# Nanobody substitutions against a Thermococcus HEPN domain protein

The target was a HEPN domain-containing protein from Thermococcus.

Target sequence: MPDFDPKGFKLVGDYLSSLNNDSGAPPRDAINRTAVGRYYYSAFLQLREVLKNGLKKYPPSLCDKDLRDFIASLEGGSPHAAIIAFLEALKEEINDVRIRQVHNSMVYLRSLRNAADYDLKEMPEIKTPRGSEKVNFSSQSYVRKAQRKYSFVENLLDDEDGDKLEDIIRVRKNTVIDCIKRALKTLR

Starting nanobody: QVQLQESGGGLVQAGGSLRLSCAASGRNYLFVIMGWFRQAPGKEREFVTAINKKGEVLNYADSVKGRFTISRDNAKNTAYLQMNSLKPEDTAVYYCAGAFYYGPELDEEEAYWGQGTQVTVSS

Predicted complex (target, then binder):
Amino acid sequence: MPDFDPKGFKLVGDYLSSLNNDSGAPPRDAINRTAVGRYYYSAFLQLREVLKNGLKKYPPSLCDKDLRDFIASLEGGSPHAAIIAFLEALKEEINDVRIRQVHNSMVYLRSLRNAADYDLKEMPEIKTPRGSEKVNFSSQSYVRKAQRKYSFVENLLDDEDGDKLEDIIRVRKNTVIDCIKRALKTLR
Amino acid sequence: QVQLQESGGGLVQAGGSLRLSCAASGRNYLFVIMGWFRQAPGKEREFVTAINKKGEVLNYADSVKGRFTISRDNAKNTAYLQMNSLKPEDTAVYYCAGAFYYGPELDEEEAYWGQGTQVTVSS
Repeated sequence: MPDFDPKGFKLVGDYLSSLNNDSGAPPRDAINRTAVGRYYYSAFLQLREVLKNGLKKYPPSLCDKDLRDFIASLEGGSPHAAIIAFLEALKEEINDVRIRQVHNSMVYLRSLRNAADYDLKEMPEIKTPRGSEKVNFSSQSYVRKAQRKYSFVENLLDDEDGDKLEDIIRVRKNTVIDCIKRALKTLR
Repeated sequence: QVQLQESGGGLVQAGGSLRLSCAASGRNYLFVIMGWFRQAPGKEREFVTAINKKGEVLNYADSVKGRFTISRDNAKNTAYLQMNSLKPEDTAVYYCAGAFYYGPELDEEEAYWGQGTQVTVSS
């Protein structure tokens, strides 16, 4: 069976965000709440797969209990929190401004998706790296902001002109293991 | 820390030309979007132009279209603004800006900024 490509969720988000406001269309709020979730899950699943695939290739001499516990967190324990905690640690260890932007983008997207999924107020308040923000899901500006946050993640994953996250994981093994140990302390 | 350094500003007579440069620090910081904004005394900062890393111009402000040309050299991590047929109205501090996301526009709140370079066009 073919594997599902998480970039397909990004394409669904783009499709939903481009829908017209026809009289027969679903409410714009509902369309945009749905689209935001697709951008978050696309980014989340791509990050999770890059981490899992890269870490599982580490030699047995590096495969200690902490590495196994972190992979288990990615696979079912606390995958959303595990990715955010890892990015938080990584942004402090590697001098690459993109990593801080990706961490902030994932924090924003997760908060936005939680509000989109569960907060029925017309203008939910979310907590972001910059503080509190009221969101209007009827407005296209919040879908465009979600698209922009997704694009920060895409740049770190697919940037052919700089180091990719995949390459950082493959090359900087000792740094990555230190970040995993810090992330586990946050999760425990 | 991300750093952008503008150069090439100065005093020029109306009808003249000037070329601004914006060098980004570090080879690991190739901006996805680079662009130029300007701020005249007593006015809000306004968009001038932006270019993506594939060399495609995203837009020119109407006031500069046909007179200004943006380009970039990814090997030097540098963007350029060629300004021709300069008018006194072009007098402003010109700011270079860059962003690490893909999109059709350069969002001022998501961008990194240079310090600015003064361009003065005399009558």

The site combined two helical stretches of the target, one bearing V97, R98 and Q101, the other K145, R148, K149, S151, F152 and N155. Target loops added N95, D96, R130 and the acidic D161–D163 segment. All structures and binding changes below came from computational prediction, and none was measured experimentally.

Residues belong to the nanobody unless marked as the target's. Initially, CDR3 lay across the helices, while CDR1 and CDR2 reached the loops.

## CDR1 and the helical face

The mutant with L30->K and D107->N improved predicted binding and became the current lead. K30 rested against target D161 as leucine had, while N107 kept the contact with target R148 but gave up the salt bridge. Lysine may suit the acidic loop, although neither substitution was tested alone.

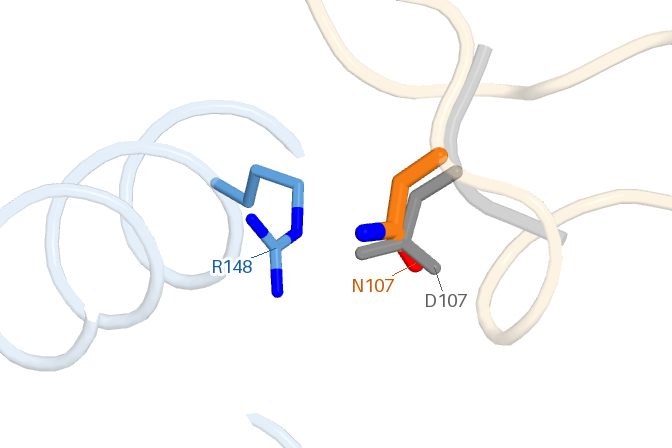
D107->N beside target R148, with the old side chain in gray, the new in orange and the target in blue. Each close-up shows one of several predicted models, with close polar atoms joined by dashes; some don't hold up in repeat predictions, and the text doesn't count them.

R27->F with F100->V sharply reduced predicted binding, and the nanobody could not be placed reliably. R27 had made no lasting contact, whereas F100 had nestled among target V97, R98, Q101 and F152, its backbone hydrogen-bonded to target N155. Valine was probably too small to span the two helices.

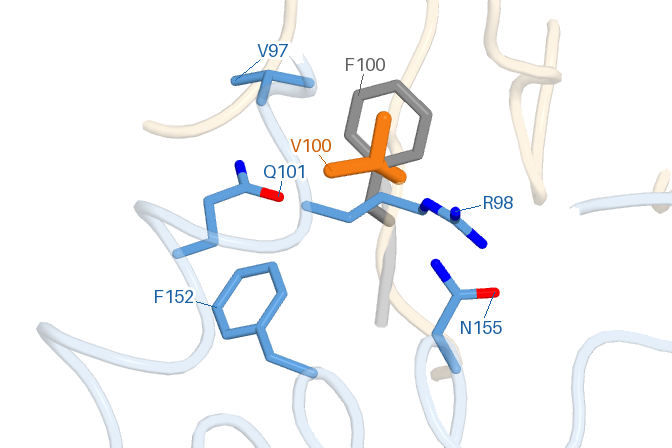
F100->V among target V97, R98, Q101, F152 and N155.

E110->D and Y112->N gave a large predicted gain, and both were kept. D110 retained glutamate's packing against target R148 and F152 and its salt bridge to target K149, adding another to target R148. Y112 had touched target V97 and hydrogen-bonded to target Q101, but N112 only grazed them. Elsewhere, Q1 and Y29 gained hydrogen bonds to target N95, and Y102 to target N155. The smaller side chains may have let CDR3 settle better.

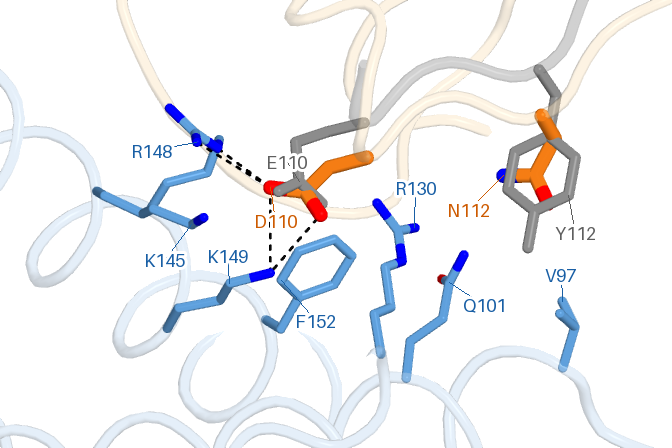
E110->D and Y112->N with target V97, Q101, R148, K149 and F152.

Computed binding went down steeply with Y29->N and Y101->I, which left no dependable bound model. Y29 had contacted target N95, D96 and R98, and Y101 had lain against target R148, S151 and F152. Losing either ring could have been responsible.

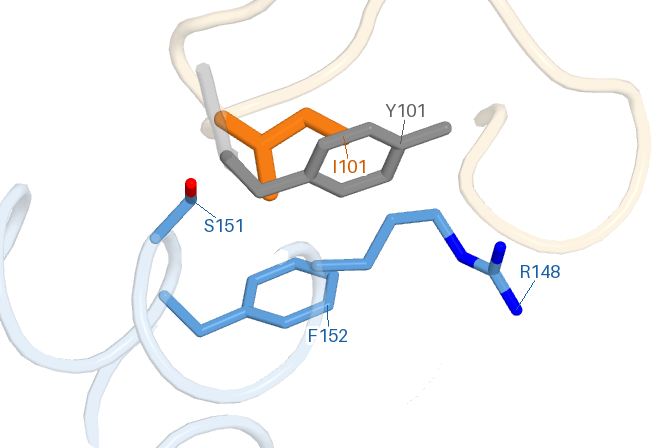
Y101->I beside target R148, S151 and F152.

## CDR3 along target R148 to N155

R27->L with Y102->P was predicted to weaken binding greatly. Position 27 stayed unengaged. Y102 had lain along target S151, E154 and N155, hydrogen-bonding to the last, but proline merely touched target S151 and lost the backbone hydrogen bond to it. Proline lacks an amide hydrogen and constrains the backbone, which plausibly explained the loss.

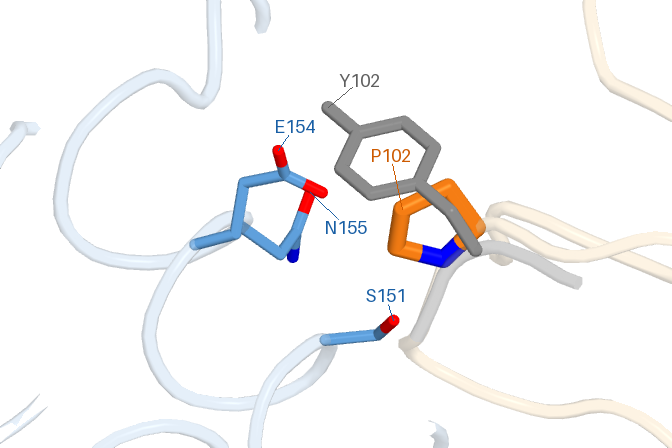
Y102->P beside target S151, E154 and N155.

Y102->D and E105->S left predicted binding essentially unchanged, so the current lead stood. D102 shed tyrosine's side-chain contacts but kept the backbone bond to target S151, and S105 lost a salt bridge to target R148. This suggested that the backbone at 102 mattered more than the ring.

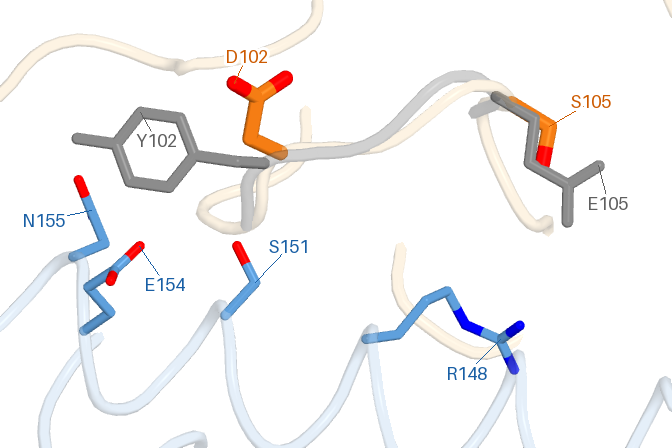
Y102->D and E105->S with target R148, S151, E154 and N155.

With R27->N and Y101->H, computed binding held about level, and neither was adopted. Position 27 still had no stable partner. H101 lost tyrosine's contact with target S151 but stayed against target R148 and F152, so a smaller aromatic ring appeared adequate.

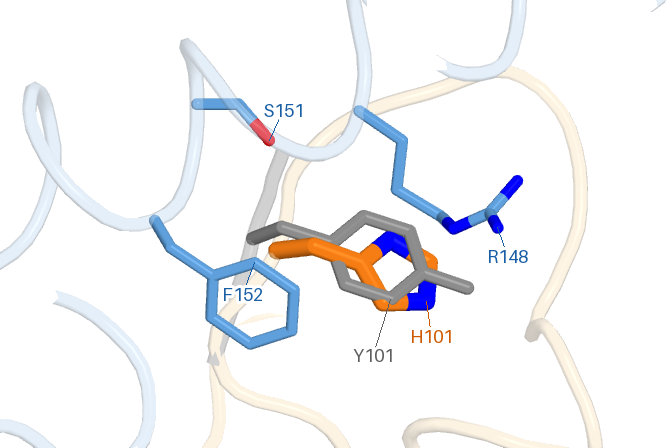
Y101->H beside target R148, S151 and F152.

The modelled interface deteriorated with D110->E and N112->S. E110 had the same partners as aspartate, including both salt bridges, while S112 lost a faint contact with target V97 and Q101. The Y29 hydrogen bond to target N95 and the E109 salt bridge to target K145 also disappeared. The contacts at 110 therefore did not explain the difference.

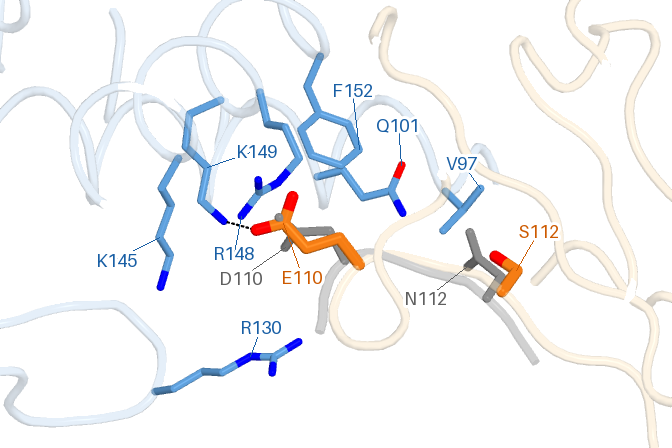
D110->E and N112->S with target V97, Q101, R148, K149 and F152.

Y101->R with D110->Q produced a large predicted loss and no trustworthy complex. The pair replaced the ring beside target R148 with a positive charge and removed the acid bridging target R148 and K149. Both substitutions probably suited this basic patch poorly.

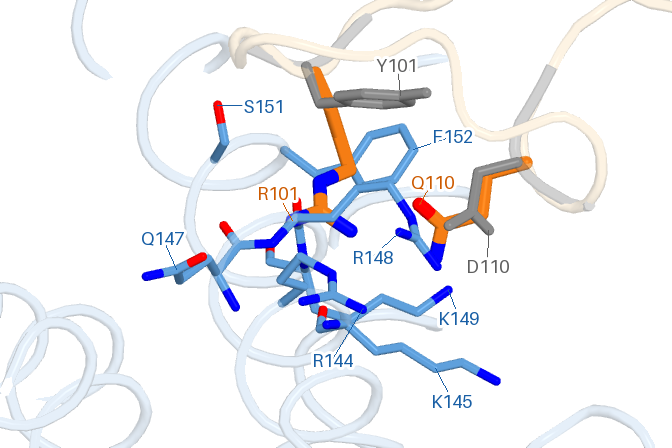
Y101->R and D110->Q laid onto the earlier design's pose, near target K145, R148, K149, S151 and F152.

Predicted binding was greatly reduced by N28->H and Y101->I, and the nanobody's placement became uncertain. N28 had only brushed target D161 and G162, which made position 101 the likelier cause. Branched isoleucine presumably could not reproduce a flat ring's fit against target R148 and F152.

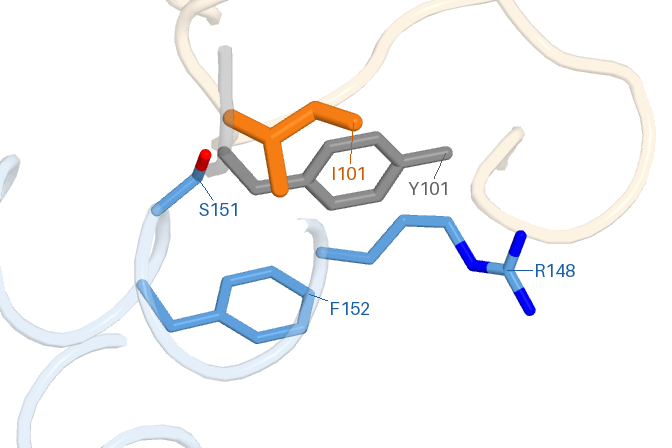
Y101->I with target R148, S151 and F152.

## The acidic loops and the neighbouring helices

Y29->A and Y102->H were predicted to strengthen binding greatly, and this mutant became the current lead. A29 gave up the contacts with target N95, D96 and R98, and H102 kept only the backbone bond to target S151. However, R27 now formed a salt bridge with target D163, while N28 hydrogen-bonded to target D96 and leaned on target R98. Removing the bulky Y29 may have let its neighbours move in, though the share due to H102 remained unknown.

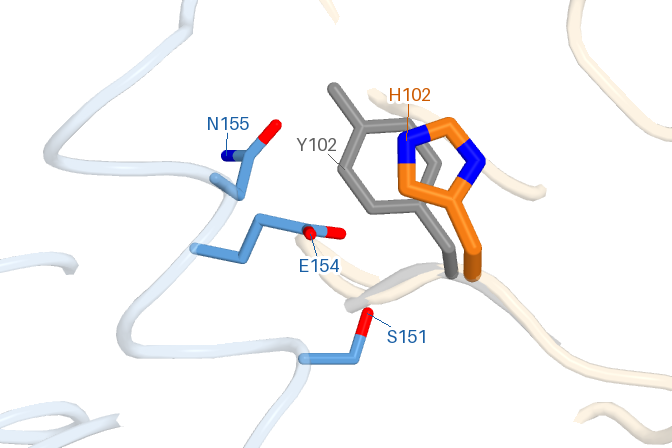
Y102->H beside target S151, E154 and N155.

N107->D and N112->Y, both starting residues, sent computed binding far down. D107 regained its salt bridge to target R148, and Y112 pressed against target Q101, which asparagine had only skimmed. Meanwhile, N28 lost its hold on target R98 and D163. The local gains may have come at the expense of CDR1's fit.

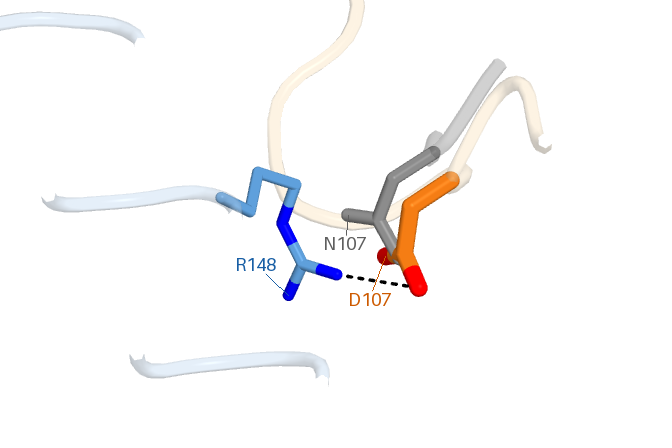
N107->D beside target R148.

The mutant carrying K53->R and N107->L showed a predicted loss. R53 kept lysine's salt bridge to target D161 and added one to target D159, and L107 still touched target R148. E109 replaced E105 as a salt-bridge partner of target R148, and F100 lost its backbone bond to target N155. A shift in CDR3 may have outweighed the new charge pair.

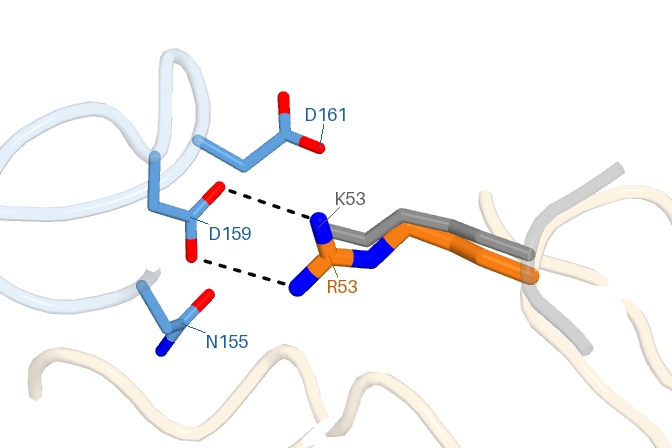
K53->R near target N155, D159 and D161.

V32->I with Y101->I greatly reduced predicted binding, yielding no convincing bound arrangement. V32 had scarcely reached target N155, whereas Y101 had covered target R148, S151 and F152. Every mutant containing I101 had fared this way, implicating the lost ring, although that substitution was never made alone.

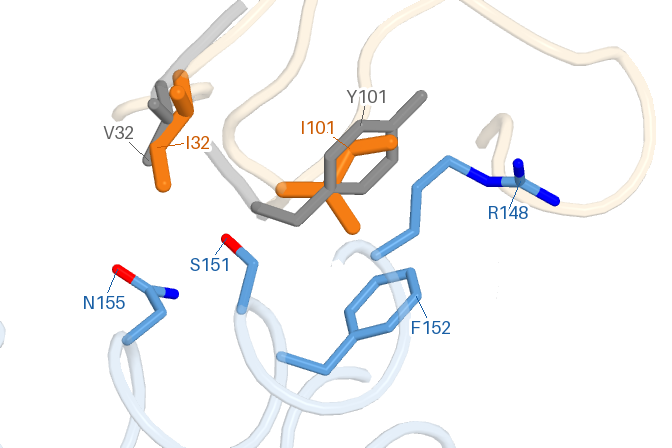
Y101->I and V32->I with target R148, S151, F152 and N155.

Computed binding went down with R27->S and N112->S. S27 exchanged the salt bridge to target D163 for a glancing contact with target N95, and N28 lost part of its grip on target D163. Position 112 stayed marginal. The missing arginine was a plausible cause, but S112 had also appeared in an earlier predicted loss.

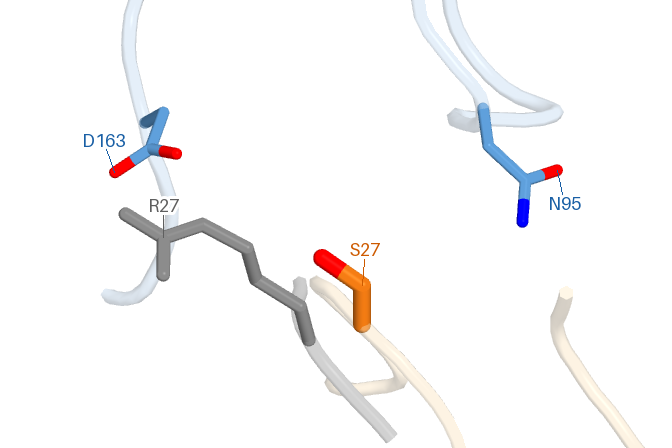
R27->S near target N95 and D163.

The modelled interface deteriorated severely with N28->T and Y101->E, and no reliable complex emerged. N28 had hydrogen-bonded to target D96 and D163, a network that threonine might not reach. E101 removed the ring beside target R148 and F152, and its complementary charge did not rescue the pair.

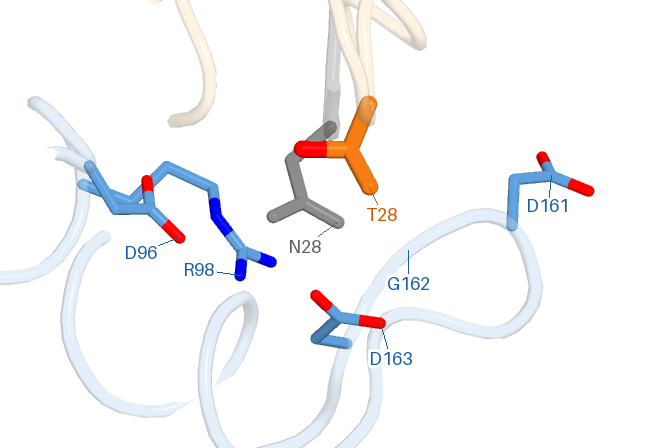
N28->T laid onto the earlier design's pose, near target D96, R98, G162 and D163.

## The whole interface

The best design carried Y29->A, L30->K, Y102->H, D107->N, E110->D and Y112->N. Its interface was modelled with confidence, and its predicted binding was greatly improved over the start.

Final nanobody: QVQLQESGGGLVQAGGSLRLSCAASGRNAKFVIMGWFRQAPGKEREFVTAINKKGEVLNYADSVKGRFTISRDNAKNTAYLQMNSLKPEDTAVYYCAGAFYHGPELNEEDANWGQGTQVTVSS

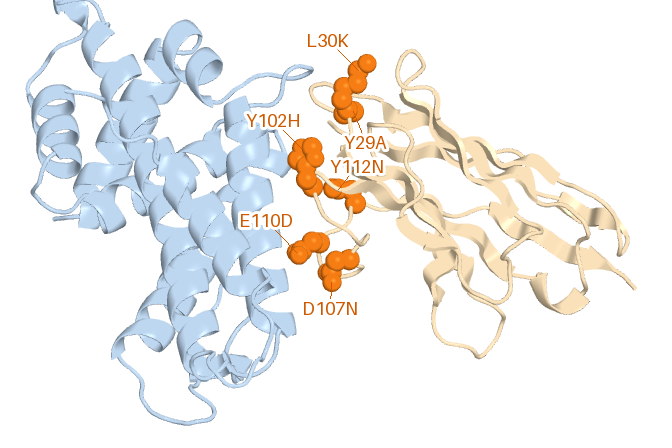
The final complex, with the target in pale blue, the nanobody in pale orange and the substituted side chains as orange spheres.

Because substitutions came in pairs, preferences at single positions remained inferences. At the centre, the predictions favored aromatic rings: F100 between target V97 and F152, and tyrosine or histidine at 101 against target R148 and F152. Position 102 accepted varied side chains provided its backbone still bonded to target S151.

Around this core, they favored D110 facing target R148 and K149, with asparagine at 107 and 112. At the target's acidic loops they favored basic R27, K30 and K53, along with hydrogen-bonding N28 beside a small A29.

They disfavored valine at 100, non-aromatic residues at 101, proline at 102 and probably tyrosine at 112. An extra salt bridge did not ensure a predicted gain when hydrogen bonds elsewhere were lost.